The target is 5-hydroxyisourate hydrolase.

Target sequence: MSRLATVSTHVLDVATGKPAAGVRVTLGTRTLETDEQGRIADLSDGGINPGSYRLLFEVGAYFGTTPHLFDTIALELRLDEGRHYHVPLLLAPYSCSTYRGT

Starting antibody Fv, numbered sequentially along each chain: VH: QVQLVQSGAEVKKPGASVKVSCKAFGYTFTKASIHWVRQAPGQGLEWVGRIYPKEGSTRYAQKFQGRVTMTRDTSISTAYMELSRLRSDDTAVYYCARAGYERESTALDYWGQGTMVTVSS VL: DIQMTQSPSSVSASVGDRVTIACQASQSVKKWLNWYQQRPGKAPQLLIYKASTLESGVPSRFSGSGSGTDFTLTINSLQPEDFATYYCQQDYGISETFGGGTKLEIK

All structures and binding effects described here are computed predictions, not measurements.

Does VL D91P+I94L weaken binding?

Prediction: No, it strengthens it greatly, and this candidate becomes the incumbent, the design that further swaps build on. In CDR-L3, Pro91 loses a backbone hydrogen bond to target Arg54, while Leu94 rests against target Glu58 as isoleucine did. These contacts do not explain the gain.

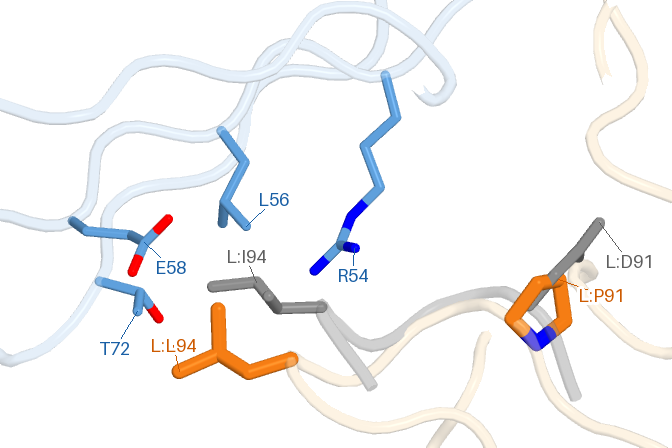
VL D91P+I94L near target Arg54, Leu56, Glu58 and Thr72, with old side chains gray, new ones orange and target residues blue. Throughout, dashed lines are the polar contacts of just the one model drawn; the description keeps to bonds found in a majority of the models.

Does VH R50Y+R103S impair binding to the target?

Prediction: Yes, binding is impaired, and the incumbent stays. Tyr50 in CDR-H2 still touches target Thr29 but lacks arginine's hydrogen bond to its backbone. Ser103 in CDR-H3 gives up a faint contact with target Tyr53, and VH Glu55 stops packing against target Arg30. Any of these losses may contribute.

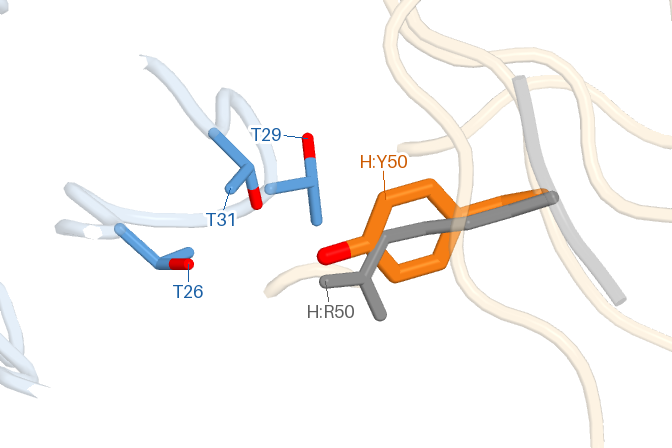
VH R50Y near target Thr26, Thr29 and Thr31.

Assume VH K54W+R59E is introduced. Is binding expected to drop?

Prediction: Yes, sharply. These CDR-H2 swaps remove two salt bridges, from Lys54 to target Asp45 and from Arg59 to target Glu58. The binder adopts another pose, with Trp54 against target Pro50 and Gly51, suggesting that the charge pairs help position it.

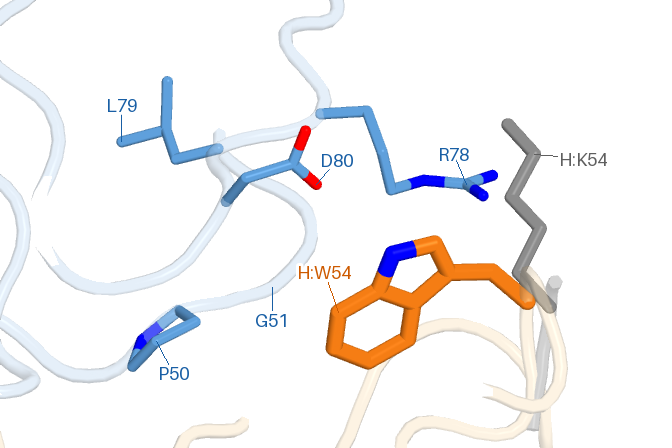
VH K54W near target Pro50 and Gly51, with the old binder laid onto the new pose.

Does VL W32L+Y92T weaken binding?

Prediction: Yes, greatly, and no reliable binding arrangement emerges. In the incumbent, Trp32 in CDR-L1 and Tyr92 in CDR-L3 both lie against target Arg54, and Trp32 also hydrogen-bonds to target Glu76. Aromatic rings suit arginine's flat charged group, so removing both plausibly strips away its support.

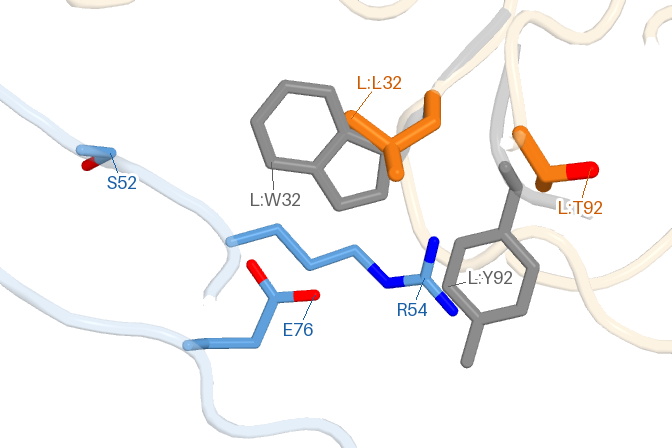
VL W32L+Y92T laid onto the earlier pose, near target Ser52, Arg54 and Glu76.

Does VL G93E+L94D impair binding?

Prediction: Yes, severely. Gly93 had only grazed target Arg54, while Leu94 lay against target Glu58. In a changed pose, Glu93 meets target Met1 and Asp94 pairs with target Arg3. Two added acids in CDR-L3 may be repelled by Glu58 at the original site.

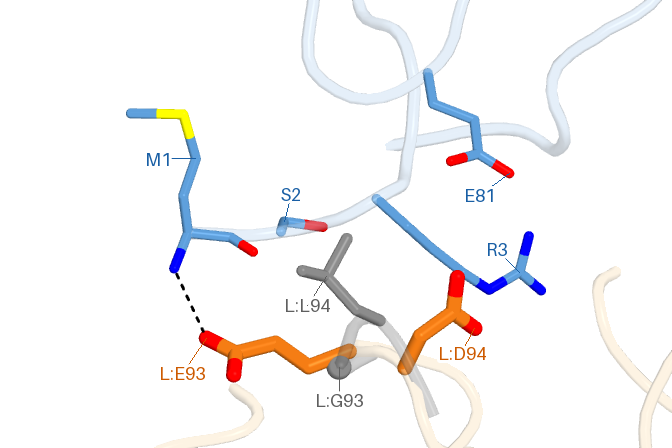
VL G93E+L94D near target Met1, Arg3 and Glu81, with the old binder laid onto the new pose.

Suppose VH K54R+S57H is introduced. Should binding drop?

Prediction: Yes, it drops, and the pose changes. Arg54 in VH keeps the positive charge but not the salt bridge to target Asp45, and His57 loses serine's hydrogen bond to the target Thr31 backbone. The larger histidine may fit poorly there, though either swap could be responsible.

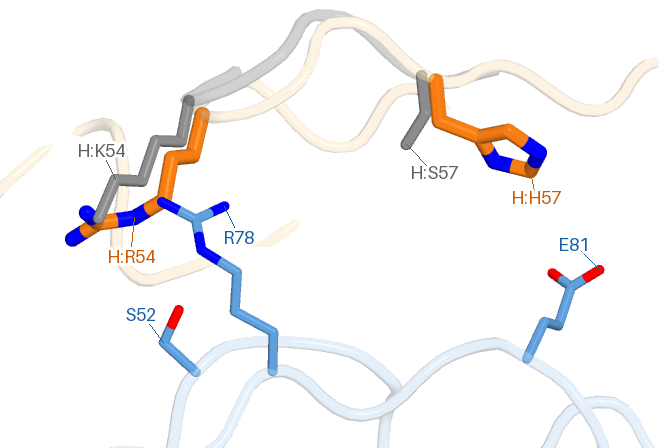
VH K54R+S57H near target Ser52, Arg78 and Glu81, with the old binder laid onto the new pose.

Does VH E102Q + VL Y92T weaken binding?

Prediction: No, it strengthens it, and both swaps join the incumbent. Neutral Gln102 in CDR-H3 adds a backbone-to-backbone hydrogen bond with target Asn49, perhaps seating the loop better. VL Thr92 only brushes target Arg54, but the VL Pro91 backbone now bonds to that arginine. Since Y92T is tolerated here, W32L seems the likelier cause of the earlier loss.

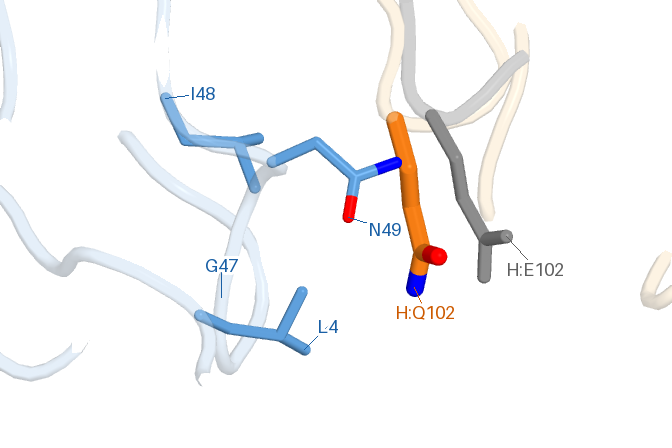
VH E102Q near target Gly47, Ile48 and Asn49.

Does VH K54E+R59N impair binding to the target?

Prediction: Yes, severely, and the binder cannot be placed with confidence. Glu54 would put a negative charge beside target Asp45, and neutral Asn59 cannot form a salt bridge with target Glu58. Again, at least one of these positive charges appears important.

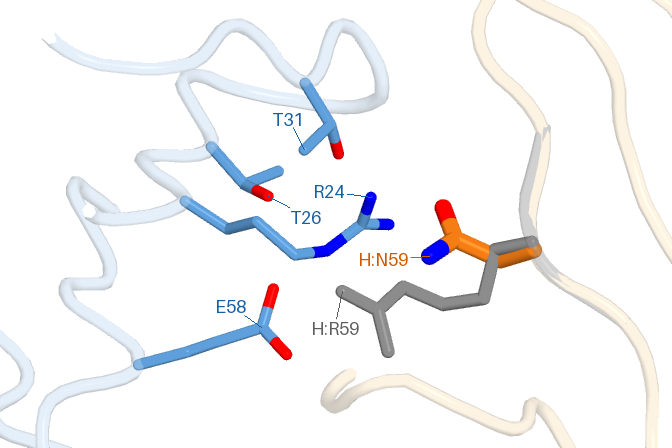
VH R59N laid onto the earlier pose, near target Arg24, Thr26 and Glu58.

Assume VH R103T + VL P91D is introduced. Is binding expected to fall?

Prediction: No, it rises, making this candidate the incumbent. VH Thr103 skims target Tyr53 as arginine did, and the restored VL Asp91 keeps the backbone bond to target Arg54. VH Thr106 gains a hydrogen bond to that arginine, while VL Leu94 loses contact with target Thr72. The extra bond and a less positive binder may both suit target Arg54.

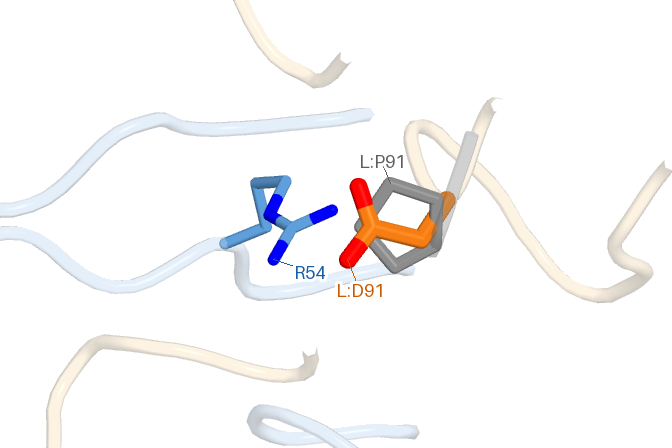
VL P91D beside target Arg54.

Does VH Y52F+E55R weaken binding?

Prediction: Yes, greatly. In CDR-H2, Phe52 still lies against target Arg30 but lacks the hydroxyl that bonded to target Asp45. Arg55 keeps contact with target Leu32 but loses glutamate's salt bridge to Arg30. Packing alone apparently cannot replace these polar links.

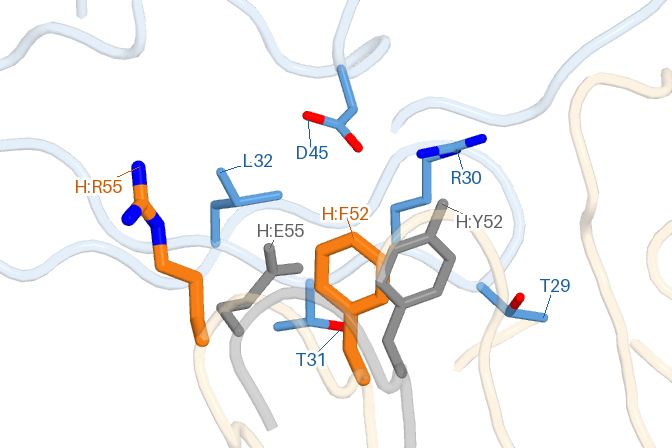
VH Y52F+E55R near target Arg30, Leu32 and Asp45.

Does VH Y52M+K54R impair binding?

Prediction: Yes, by a wide margin. Met52 lies along target Thr29, Arg30 and Thr31 without tyrosine's hydrogen bond to target Asp45, and VH Ser33 loses its bond to Thr29. VH Arg54 preserves the Asp45 salt bridge, so the missing tyrosine is the likelier cause.

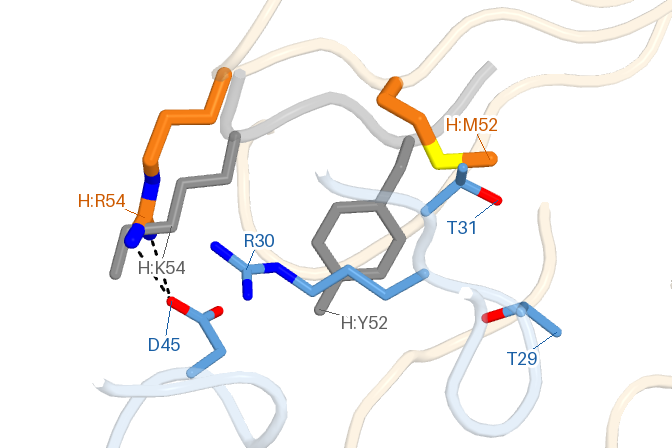
VH Y52M+K54R near target Thr29, Arg30, Thr31 and Asp45.

Suppose VH Y101F+Q102E is introduced. Should binding drop?

Prediction: Yes, it drops. In CDR-H3, Tyr101 had no lasting contact, whereas Phe101 nestles among target Leu27, Arg30, Ser44, Asp45 and Ile48. Glu102 retains the backbone bonds to target Asn49. The contacts leave the decline unexplained, and more packing need not mean a better candidate.

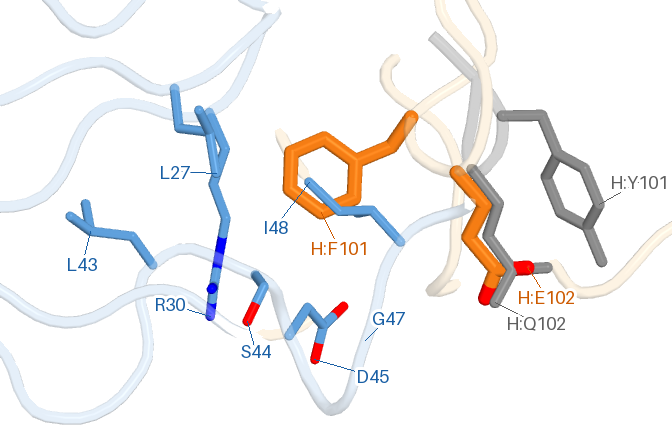
VH Y101F+Q102E near target Leu27, Arg30, Asp45 and Ile48.

Does VH S33Y+Q102Y weaken binding?

Prediction: Yes, greatly, leaving no trustworthy pose. In the incumbent, Ser33 in CDR-H1 hydrogen-bonds to target Thr29, and the Gln102 backbone to target Asn49. Bulky tyrosines may crowd these close approaches to the target's loops.

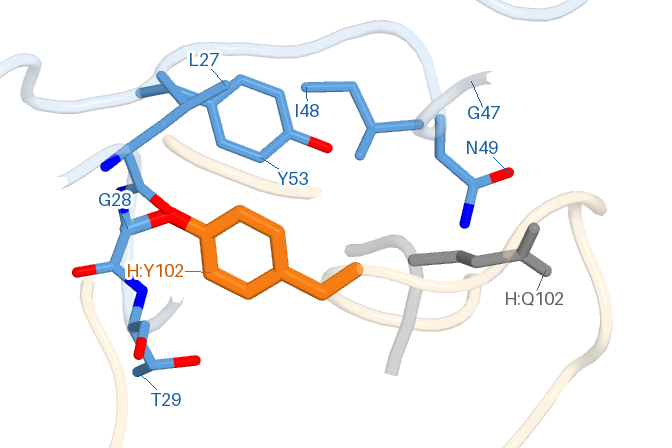
VH Q102Y near target Ile48, Asn49 and Tyr53.

Does VH Q102E+T103D impair binding to the target?

Prediction: Yes, binding is impaired. Glu102 keeps one hydrogen bond to target Asn49 but loses the backbone-to-backbone one, while Asp103, like threonine, makes only glancing contact. Adjacent acids may unsettle CDR-H3 against this uncharged patch.

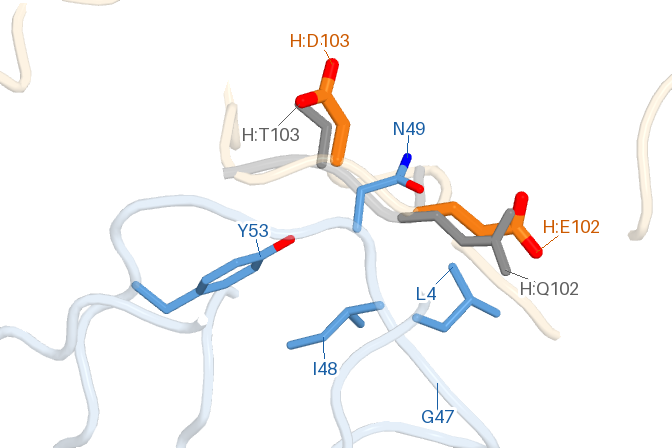
VH Q102E+T103D near target Ile48, Asn49 and Tyr53.

Assume VH H35T+E55I is introduced. Is binding expected to drop?

Prediction: Yes, it drops. Thr35 in CDR-H1 loses a marginal contact with target Thr29. Ile55 still touches target Leu32 but cannot form a salt bridge with target Arg30, and VH Tyr52 loses its bond to target Asp45. This again suggests that Glu55's charge matters.

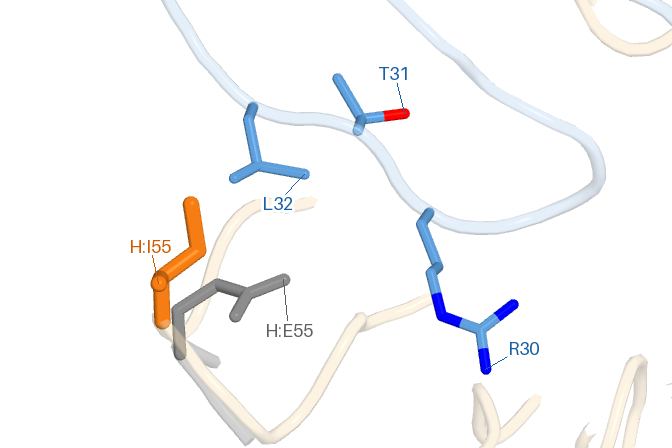
VH E55I near target Arg30, Thr31 and Leu32.

The best design overall carries VH E102Q+R103T and VL I94L, and is predicted to bind far better than the start, with a confidently modelled interface: VH: QVQLVQSGAEVKKPGASVKVSCKAFGYTFTKASIHWVRQAPGQGLEWVGRIYPKEGSTRYAQKFQGRVTMTRDTSISTAYMELSRLRSDDTAVYYCARAGYQTESTALDYWGQGTMVTVSS VL: DIQMTQSPSSVSASVGDRVTIACQASQSVKKWLNWYQQRPGKAPQLLIYKASTLESGVPSRFSGSGSGTDFTLTINSLQPEDFATYYCQQDTGLSETFGGGTKLEIK

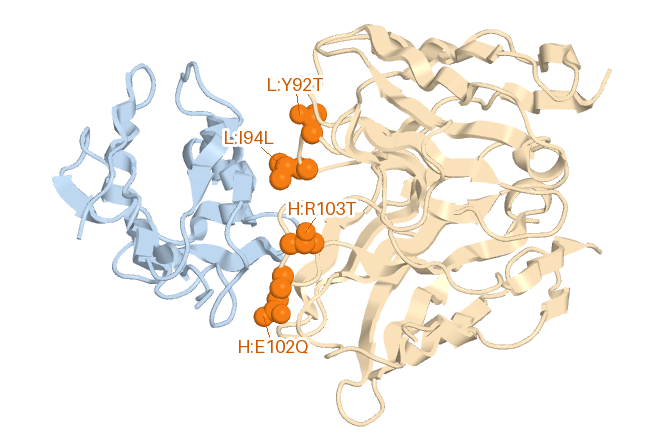
The final complex, with the target pale blue, the binder pale orange and side chains that differ from the start as orange spheres.

The predictions favor a CDR-H2 that matches the target's charges: VH Lys54 and the Tyr52 hydroxyl for target Asp45, acidic VH Glu55 for target Arg30, and basic VH Arg59 for target Glu58. Small, polar VH Ser33 and Ser57 suit target Thr29 and Thr31, with VH Arg50 alongside. In CDR-H3, they favor neutral Gln102 and Thr103 near target Asn49 and Tyr53. Target Arg54 is held by aromatic VL Trp32, the VL 91 backbone and VH Thr106, while nonpolar VL Leu94 covers target Thr26, Leu56 and Glu58.

Because the swaps come in pairs, each residue's share is an inference. On that basis, avoid removing or reversing the CDR-H2 charges, losing VH Tyr52 or VL Trp32, placing bulky rings at VH 33 and 102, or adding acids at VH 102–103 and VL 93–94.